Stepwise mutation of an antibody Fv against an oyster YqaJ domain protein

The target is the YqaJ viral recombinase domain-containing protein from Ostreidae, possibly just one domain of it.

Target sequence: MQAYNIQPEILEVKCPYSAKDKTIAEAVETIADFCLEIQEFCGERTYKLKENHPYYDQVQGQLFVSNKLACDFVVWTPKDFVIVRIPQDIVWQSNISVLTDFYFHKCVPHLQQ

Starting Fv, numbered sequentially along each chain: VH: EVQLVESGGGLVQPKGSLKLSCAASGFVFMNDSMNWVRQAPGKGLEWVARIRNYKKNYVTYYADSVKDRFTISRDDSQSMLYLQMNNLKTEDTAMYYCVRIAGMYWGQGTSVTVSS VL: DIQMTQSPASLSASVGETVTITCRASGNVKNYLAWFQQKQGKSPQLLVYNANKLADGVPSRFSGSGSGTQYSLKINSLQPEDFGSYYCQHLYDKSHTFGGGTKLEIK

Co-folded model of the target and the binder:
Amino acid sequence: MQAYNIQPEILEVKCPYSAKDKTIAEAVETIADFCLEIQEFCGERTYKLKENHPYYDQVQGQLFVSNKLACDFVVWTPKDFVIVRIPQDIVWQSNISVLTDFYFHKCVPHLQQ
Amino acid sequence: EVQLVESGGGLVQPKGSLKLSCAASGFVFMNDSMNWVRQAPGKGLEWVARIRNYKKNYVTYYADSVKDRFTISRDDSQSMLYLQMNNLKTEDTAMYYCVRIAGMYWGQGTSVTVSS
Amino acid sequence: DIQMTQSPASLSASVGETVTITCRASGNVKNYLAWFQQKQGKSPQLLVYNANKLADGVPSRFSGSGSGTQYSLKINSLQPEDFGSYYCQHLYDKSHTFGGGTKLEIK
């Protein structure tokens, strides 16, 4: 069976306050838990959303509920921006019930104080 | 998945012109520096031209053998790379490859033959 | 432009042997160097990038080394599928020139 009518992308924009005075490259280098990391390939830089960052789970959740194949993930500052293509993660989706259960039973009560 | 599909090759007479296209998919095209690379029949690989991304203001570089005759360009809104080839010579006969530098992804190539 | 001098131009070796291909750059390319394998009639395939990093899916019998102006690709324990042409390419600065290639023939 072939999947149709699935749009290839959603758009997500993040404007991290901690990086407001920095380029994205500076934010990666100076902000310890910044959501992006740099990969270099023979002097060419590419950016990747860290899979252990909460934004990754947010994006994968959005892809799952929207039935979309990829997200164009924008990180913007007044100095510059970058767009990162994040494909749907099938392995992450197989664990969605476990992650959802952990979030609502372990995390949400602590956030509500 | 990254895909690069070249088109626009064919048979052309010397001093003629031809425009090659490369359709890119599976990645955010505007982020990447791109190359054209060619290979004449039975010969080695030859770098032809490079165009940088929007953060580097789309700066272009050319091999001396094609400078002033070839123009690399891109359309980020359509994820297309182009090579305009003017004043073609028989030594321009080659397979032309579109190359995404990050990860070194190559298309399958499009053939250009310059013959009278 | 930085020029790449690749040697040898051709090489014959038996299955199980170890071979080394070298590239010399006319200027420091700062490990922005890649190695490719090309089979007859196919697009080149990446073997090594950043001078010494194996590309995904490349067998560990391939390894890259070198720095500055001198780089090498080593293939341990040659297999029948390793015959073909090999190229180095620098990706330092403006031009991205290739070495002249090495045709590896398995005896």
């Amino acid at each position: 069976m072939q999947a149709y009518n699935i749009q290839p992308e959603i758009l997500e924009v993040k404007c991290p306050y901690s990086a407001k005075d920095k380029t994205i490259a500076e934010a990666v280098e100076t902000i310890a838990d910044f959501c992006l990391e740099i990969q270099e390939f023979c002097g060419e830089r590419t950016y990747k959303l860290k899979e252990n960052h909460p934004y990754y789970d947010q994006v994968q959740g959005q892809l799952f509920v929207s039935n979309k194949l990829a997200c164009d993930f924008v990180v913007w500052t007044p100095k510059d921006f970058v767009i990162v293509r994040i494909p749907q993660d099938i392995v992450w989706q197989s664990n969605i019930s476990v992650l959802t259960d952990f979030y609502f039973h372990k995390c949400v009560p602590h956030l509500q104080q | 998945e990254v895909q690069l599909v070249e088109s626009g090759g064919g048979l052309v007479q010397p001093k003629g012109s031809l425009k090659l296209s490369c359709a890119a998919s599976g990645f955010v095209f505007m982020n990447d520096s791109m190359n054209w690379v060619r290979q004449a029949p039975g010969k080695g690989l030859e770098w032809v031209a490079r165009i940088r991304n929007y953060k580097k203001n789309y700066v272009t570089y050319y091999a001396d053998s094609v400078k002033d005759r070839f123009t690399i360009s891109r359309d980020d809104s359509q994820s297309m790379l182009y090579l305009q080839m003017n004043n073609l010579k028989t030594e321009d006969t080659a397979m032309y490859y579109c190359v995404r530098i990050a990860g070194m992804y190559w298309g399958q190539g499009t053939s250009v033959t310059v013959s009278s | 432009d930085i020029q790449m001098t690749q040697s040898p131009a051709s090489l014959s070796a038996s299955v199980g042997e170890t071979v080394t291909i070298t590239c010399r750059a006319s200027g420091n390319v700062k490990n922005y160097l890649a190695w490719f394998q090309q089979k007859q009639g196919k697009s080149p395939q990446l073997l090594v990038y950043n001078a010494n990093k194996l590309a995904d899916g490349v067998p560990s019998r391939f390894s890259g080394s070198g720095s500055g102006t001198q780089y090498s690709l080593k293939i341990n324990s040659l297999q029948p599928e390793d015959f073909g042409s090999y190229y180095c390419q620098h990706l330092y600065d403006k031009s991205h020139t290739f070495g002249g290639g090495t045709k590896l023939e398995i005896k």

All structures and effects described here are computed predictions, and none has been checked in the lab.

The first step was H:Val28Asn + L:Tyr32Trp (H: and L: mark the antibody's heavy and light chains, and unprefixed residues are the target's). H:Val28, in CDR-H1, lay against Ile83 and Arg85, and L:Tyr32, in CDR-L1, against Cys42 and Gly43. The variant was predicted to bind more weakly, so the starting design remained the template. Tryptophan kept the tyrosine's contacts, while asparagine moved to Val84 and hydrogen-bonded to the Arg85 backbone. H:Tyr54 switched its backbone bond from Phe81 to Ile83, and L:Asn50 lost its bond to Glu40, suggesting a less favorable seating of the whole Fv.

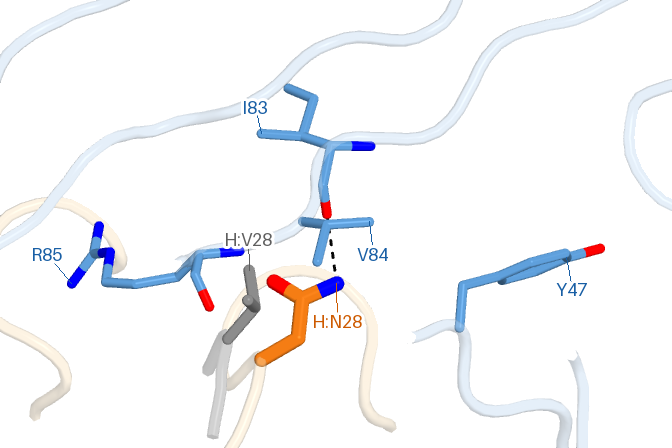
H:Val28Asn near Ile83, Val84 and Arg85, with the old binder laid onto the new pose, the old side chain gray, the new one orange and target residues blue. The close-ups each come from a single predicted structure, whose polar contacts are dashed; the text counts only contacts that most of the models share.

Next came H:Tyr54Phe + H:Lys55Arg in CDR-H2. Both original residues hydrogen-bonded to the Phe81 backbone; the tyrosine also rested on Phe81, and the lysine formed a salt bridge with Asp80. Computed binding hardly moved, and neither mutation was kept. Phenylalanine preserved the packing and arginine reproduced the lysine's interactions, so the tyrosine's hydrogen bond looked dispensable.

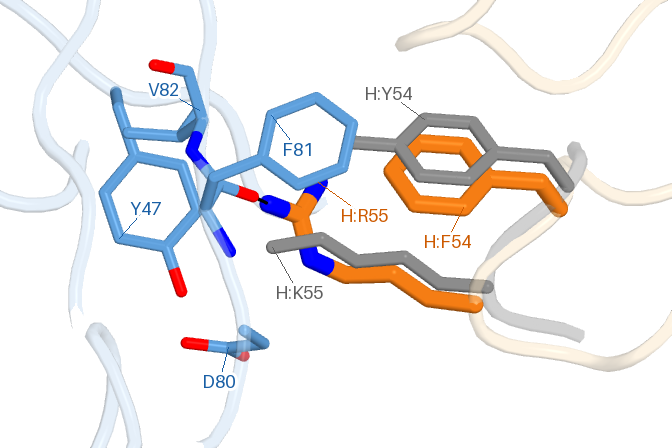
H:Tyr54Phe + H:Lys55Arg beside Asp80, Phe81 and Val82.

H:Ala102Gly removed a CDR-H3 methyl group that only grazed Phe41 and Thr46. The prediction was about level, and the template stayed. Glycine made no lasting contact, so the alanine had probably contributed little.

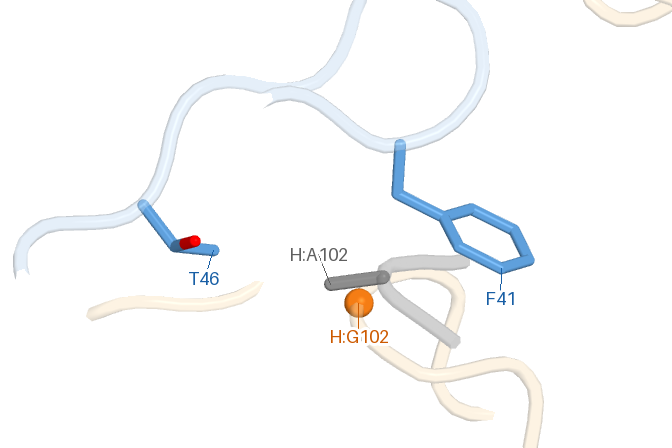
H:Ala102Gly near Phe41 and Thr46.

H:Tyr54Phe + L:Tyr32Arg replaced the tyrosines lying on Phe81 and on the Cys42–Gly43 loop. This pair was predicted to bind more tightly and became the template. Phenylalanine again packed without the hydrogen bond, and arginine covered the same loop residues as before. A positive charge might suit a loop flanked by Glu40 and Glu44, but no new salt bridge appeared, and the contacts did not explain the gain.

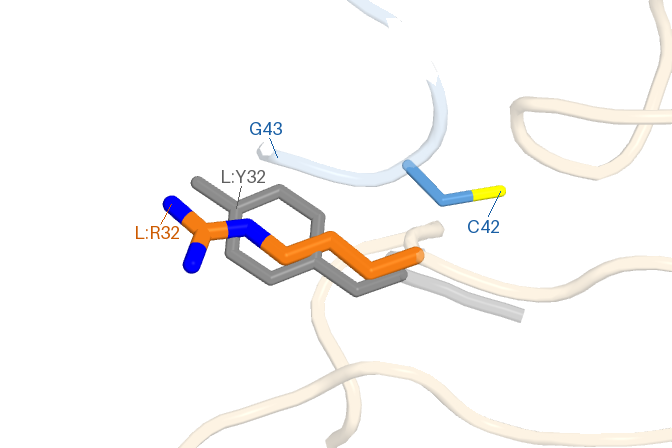
L:Tyr32Arg against Cys42 and Gly43.

H:Val28Ile + L:Tyr49Arg enlarged the side chain on Ile83 and Arg85 and replaced a framework ring that sat against Phe41. It came out behind in the prediction and was dropped. Isoleucine kept the valine's partners, while arginine still touched Phe41 and added a hydrogen bond to the Glu40 backbone. A flexible, charged chain may cover Phe41 less well than a ring, though the isoleucine could equally have been responsible.

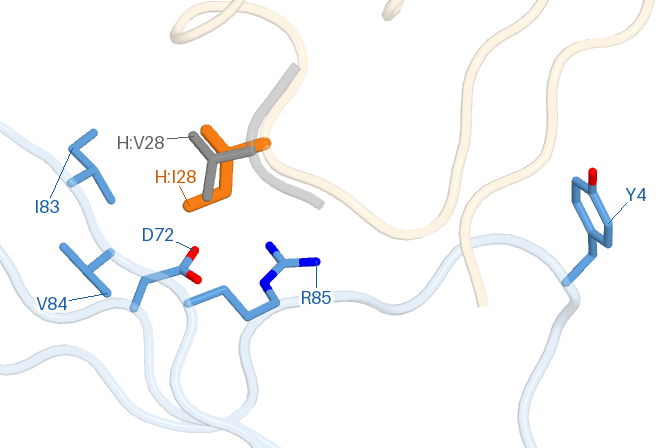
H:Val28Ile near Ile83, Val84 and Arg85.

H:Ser33Asp changed a CDR-H1 residue in marginal contact with Glu44. Computed binding went down, and the serine stayed. The aspartate put a negative charge close to Glu44, and H:Ile101 lost its packing on that glutamate. Repulsion between the carboxylates was the likely cause.

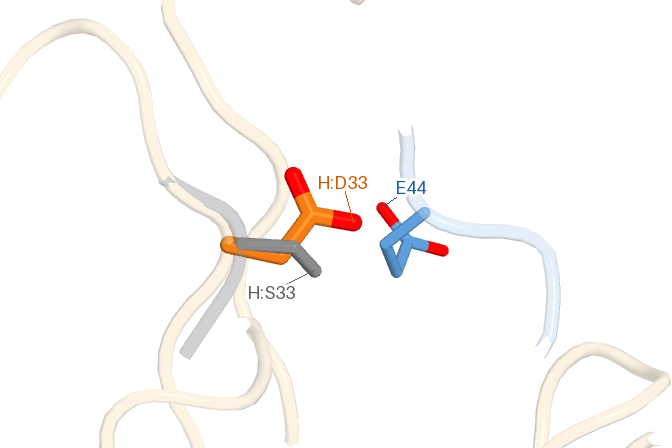
H:Ser33Asp next to Glu44.

H:Asn31Met, also in CDR-H1, replaced a residue that hydrogen-bonded to the Ile83 backbone. The mutant was expected to be a stronger binder and took over as the template. Methionine packed against Val82 and Ile83, and H:Ser33 gained a hydrogen bond to Glu44, although H:Met30 eased off Phe81. Covering this hydrophobic stretch of strand was probably worth more than the asparagine's bond, which had to compete with water.

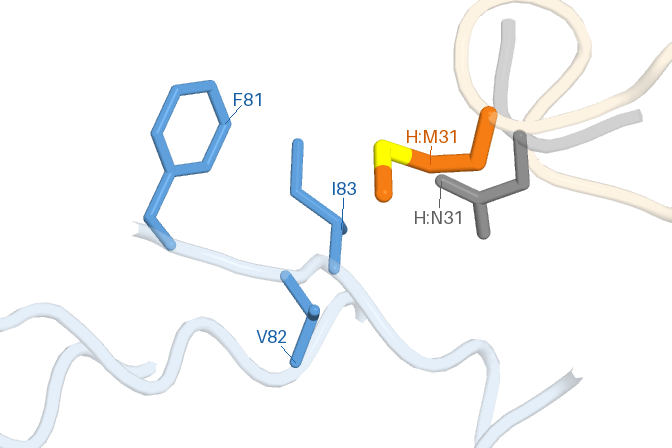
H:Asn31Met alongside Phe81, Val82 and Ile83.

In H:Met30Val + H:Lys55Ile, the methionine had been only brushing Phe81 and Ile83, while the lysine held Asp80 and the Phe81 backbone. The variant was predicted to bind much worse and was discarded. It could not be placed reliably on the target, so there were no new contacts to read. Isoleucine can form neither of the lysine's polar interactions, which made it the likelier cause.

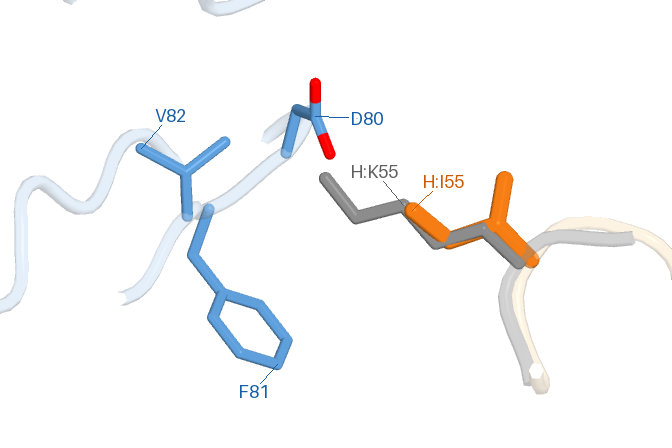
H:Lys55Ile near Asp80, Phe81 and Val82, with the variant laid onto the earlier design's pose.

H:Lys55Ile + H:Ile101Arg combined the same lysine replacement with a change to the CDR-H3 residue resting on Glu44. Computed binding fell sharply, and the template was unchanged. Again the binding mode was uncertain. Two such results sharing H:Lys55Ile pointed to the lysine as an anchor, although that mutation was never tried alone.

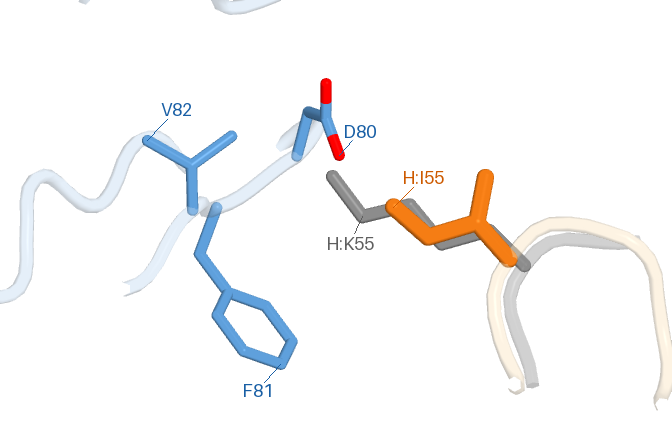
H:Lys55Ile by Asp80, Phe81 and Val82, with this variant superimposed on the earlier design's pose.

L:Arg32Tyr + L:Asp93Gly restored tyrosine at the position touching Cys42 and Gly43 and removed a CDR-L3 side chain with no consistent target contact. Predicted binding was about the same, so the template stood. Tyrosine covered the same loop residues, and glycine stayed clear of the target. This cast doubt on crediting the earlier gain to arginine alone, unless removing the aspartate offset its loss.

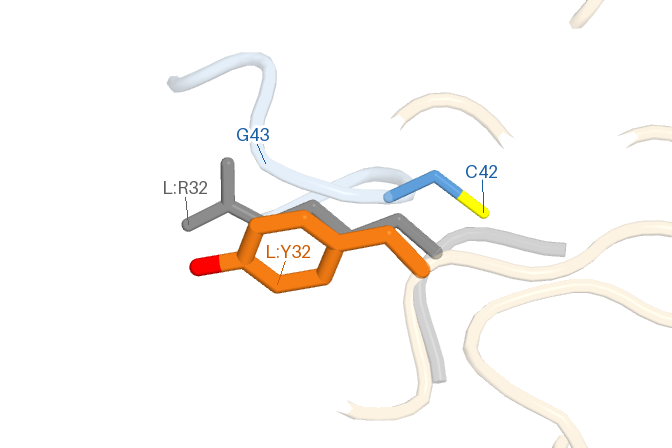
L:Arg32Tyr at Cys42 and Gly43.

H:Gly103Arg + L:Leu91Ile altered a CDR-H3 glycine at the edge of Phe41 and a CDR-L3 leucine lying on Cys42. The pair came out far behind in the prediction and was set aside. Arginine reached Phe41, isoleucine stayed on Cys42 and H:Met30 returned to Phe81, but H:Ser33 lost its bond to Glu44. These shifts hardly accounted for so large a drop; replacing glycine or adding a beta-branched residue may have strained a loop.

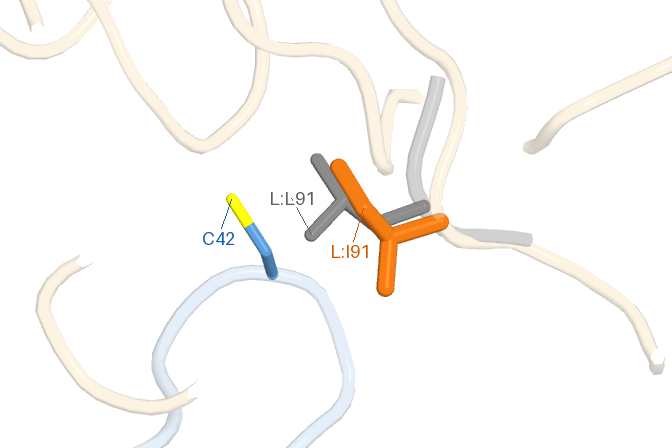
L:Leu91Ile against Cys42.

L:Leu91Phe put a ring in place of that same leucine on Cys42. It made no real difference to computed binding and was not kept. Phenylalanine held the contact, H:Met104 also reached Cys42, and the H:Ser33 backbone bonded to Glu44, but H:Asp32 came close to Glu44's like charge. Gains and repulsion may have cancelled.

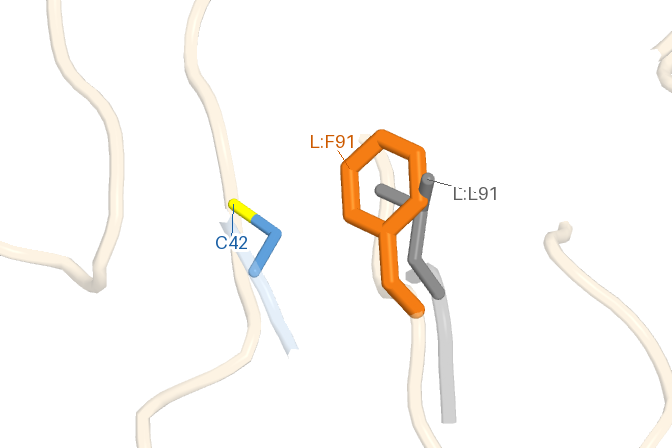
L:Leu91Phe against Cys42.

L:Arg32His + L:Leu33Phe changed the residue covering Cys42 and Gly43 and its neighbor, which scarcely reached Cys42. The prediction was essentially unchanged, as was the template. Histidine kept the loop contacts and phenylalanine remained peripheral, suggesting that L:32 tolerates several sizeable side chains.

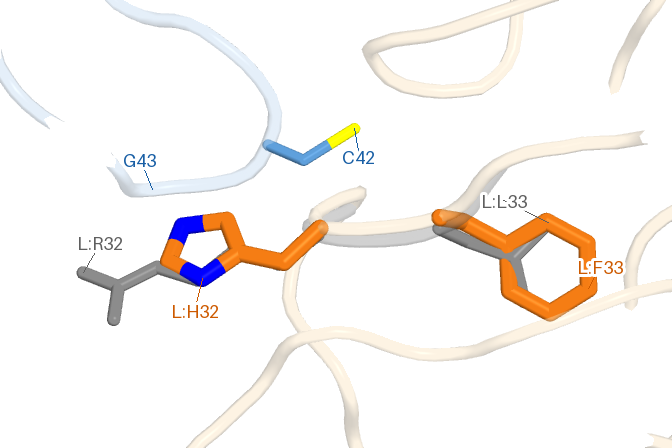
L:Arg32His + L:Leu33Phe near Cys42 and Gly43.

H:Ala102Val + H:Met104Gly reworked CDR-H3, where the alanine skimmed Phe41 and Thr46 and the methionine pressed on Phe41. Computed binding went up, and this became the template. Valine packed against Phe41, Glu44 and Thr46, while glycine kept only a faint contact with Phe41. Valine plausibly filled space that alanine had left open, and losing the methionine may have helped the loop settle, but the two effects were not separated.

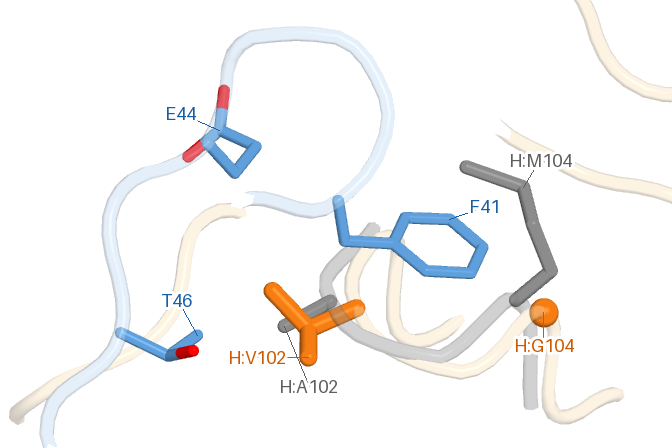
H:Ala102Val + H:Met104Gly facing Phe41, Glu44 and Thr46.

H:Phe27Arg + L:Ala34Met involved two fringe residues, in light contact with Arg85 and Cys42 respectively. The variant was expected to be a weaker binder and was not carried forward. Arginine formed a salt bridge and a backbone hydrogen bond with Asp72, and methionine packed on Phe41 and Cys42, but H:Ile101 came away from Glu44. Both positions usually help support an antibody's loops, so the new contacts may have come at the cost of a poorer overall fit.

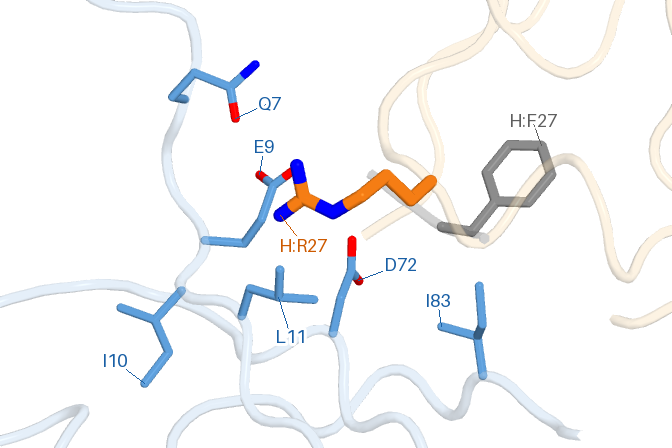
H:Phe27Arg near Asp72 and Ile83, with the old binder laid onto the new pose.

H:Met31Gln + H:Lys55His replaced the methionine on Val82 and Ile83 and the lysine bound to Asp80 and the Phe81 backbone. It was predicted to bind worse, leaving the template in place. Glutamine kept the packing and added a bond to the Ile83 backbone, whereas histidine merely leaned on Phe81. Losing the salt bridge fitted the other results at H:55, though glutamine's polarity may also have cost something.

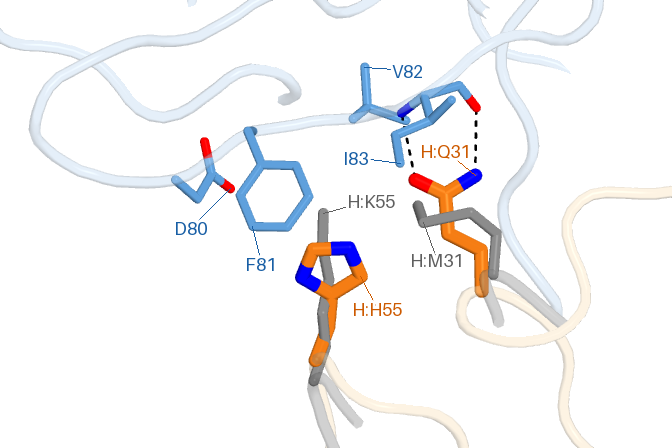
H:Met31Gln + H:Lys55His along Asp80, Phe81, Val82 and Ile83.

L:Leu33Val + L:Asn50Phe changed a leucine just within reach of Cys42 and the CDR-L2 asparagine that hydrogen-bonded to the backbones of Glu40 and Cys42. The pair was predicted to bind far more weakly and was dropped. Valine remained peripheral and phenylalanine packed on Cys42 without those bonds, while L:Arg32 gained a salt bridge to Glu40. A ring cannot satisfy backbone polar groups, so the loss of asparagine was the more likely cause.

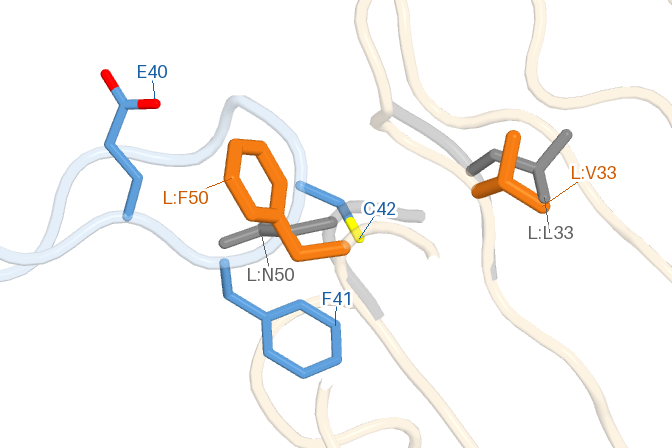
L:Leu33Val + L:Asn50Phe near Glu40, Phe41 and Cys42.

The best design overall carried H:Asn31Met + H:Tyr54Phe + H:Ala102Val + H:Met104Gly + L:Tyr32Arg. It was predicted to bind far better than the start, with a confidently modelled interface.

Final sequence: VH: EVQLVESGGGLVQPKGSLKLSCAASGFVFMMDSMNWVRQAPGKGLEWVARIRNFKKNYVTYYADSVKDRFTISRDDSQSMLYLQMNNLKTEDTAMYYCVRIVGGYWGQGTSVTVSS VL: DIQMTQSPASLSASVGETVTITCRASGNVKNRLAWFQQKQGKSPQLLVYNANKLADGVPSRFSGSGSGTQYSLKINSLQPEDFGSYYCQHLYDKSHTFGGGTKLEIK

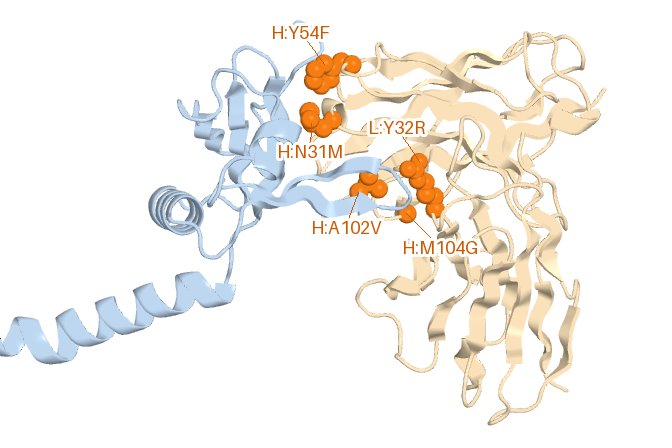
The final complex, with the target pale blue, the binder pale orange and side chains that differ from the start as orange spheres.

The predictions favored hydrophobic cover on two target patches, each backed by polar anchors. Along Asp80 to Arg85, that meant a ring at H:54 and methionine at H:30 on Phe81, methionine at H:31 on Val82 and Ile83, and valine at H:28. It also meant a long, positive side chain at H:55, lysine or arginine, to reach both Asp80 and the Phe81 backbone.

Around Glu40 to Thr46, the favored arrangement surrounded Phe41 with L:Leu46, L:Tyr49 and H:Val102, the last paired with H:Gly104. Glu44 was met by H:Ile101 and a salt bridge from H:Arg50, which was never varied, and L:Asn50 bonded to the target backbone. Near Cys42 there was more freedom, with arginine, tyrosine or histidine at L:32 and leucine or phenylalanine at L:91.

The predictions argued against an acidic residue at H:33 beside Glu44 and, on the evidence of paired mutations, against giving up the charge at H:55, the hydrogen bonds at L:50 or the glycine at H:103. New salt bridges or hydrogen bonds did not rescue computed binding when established contacts were lost along the way.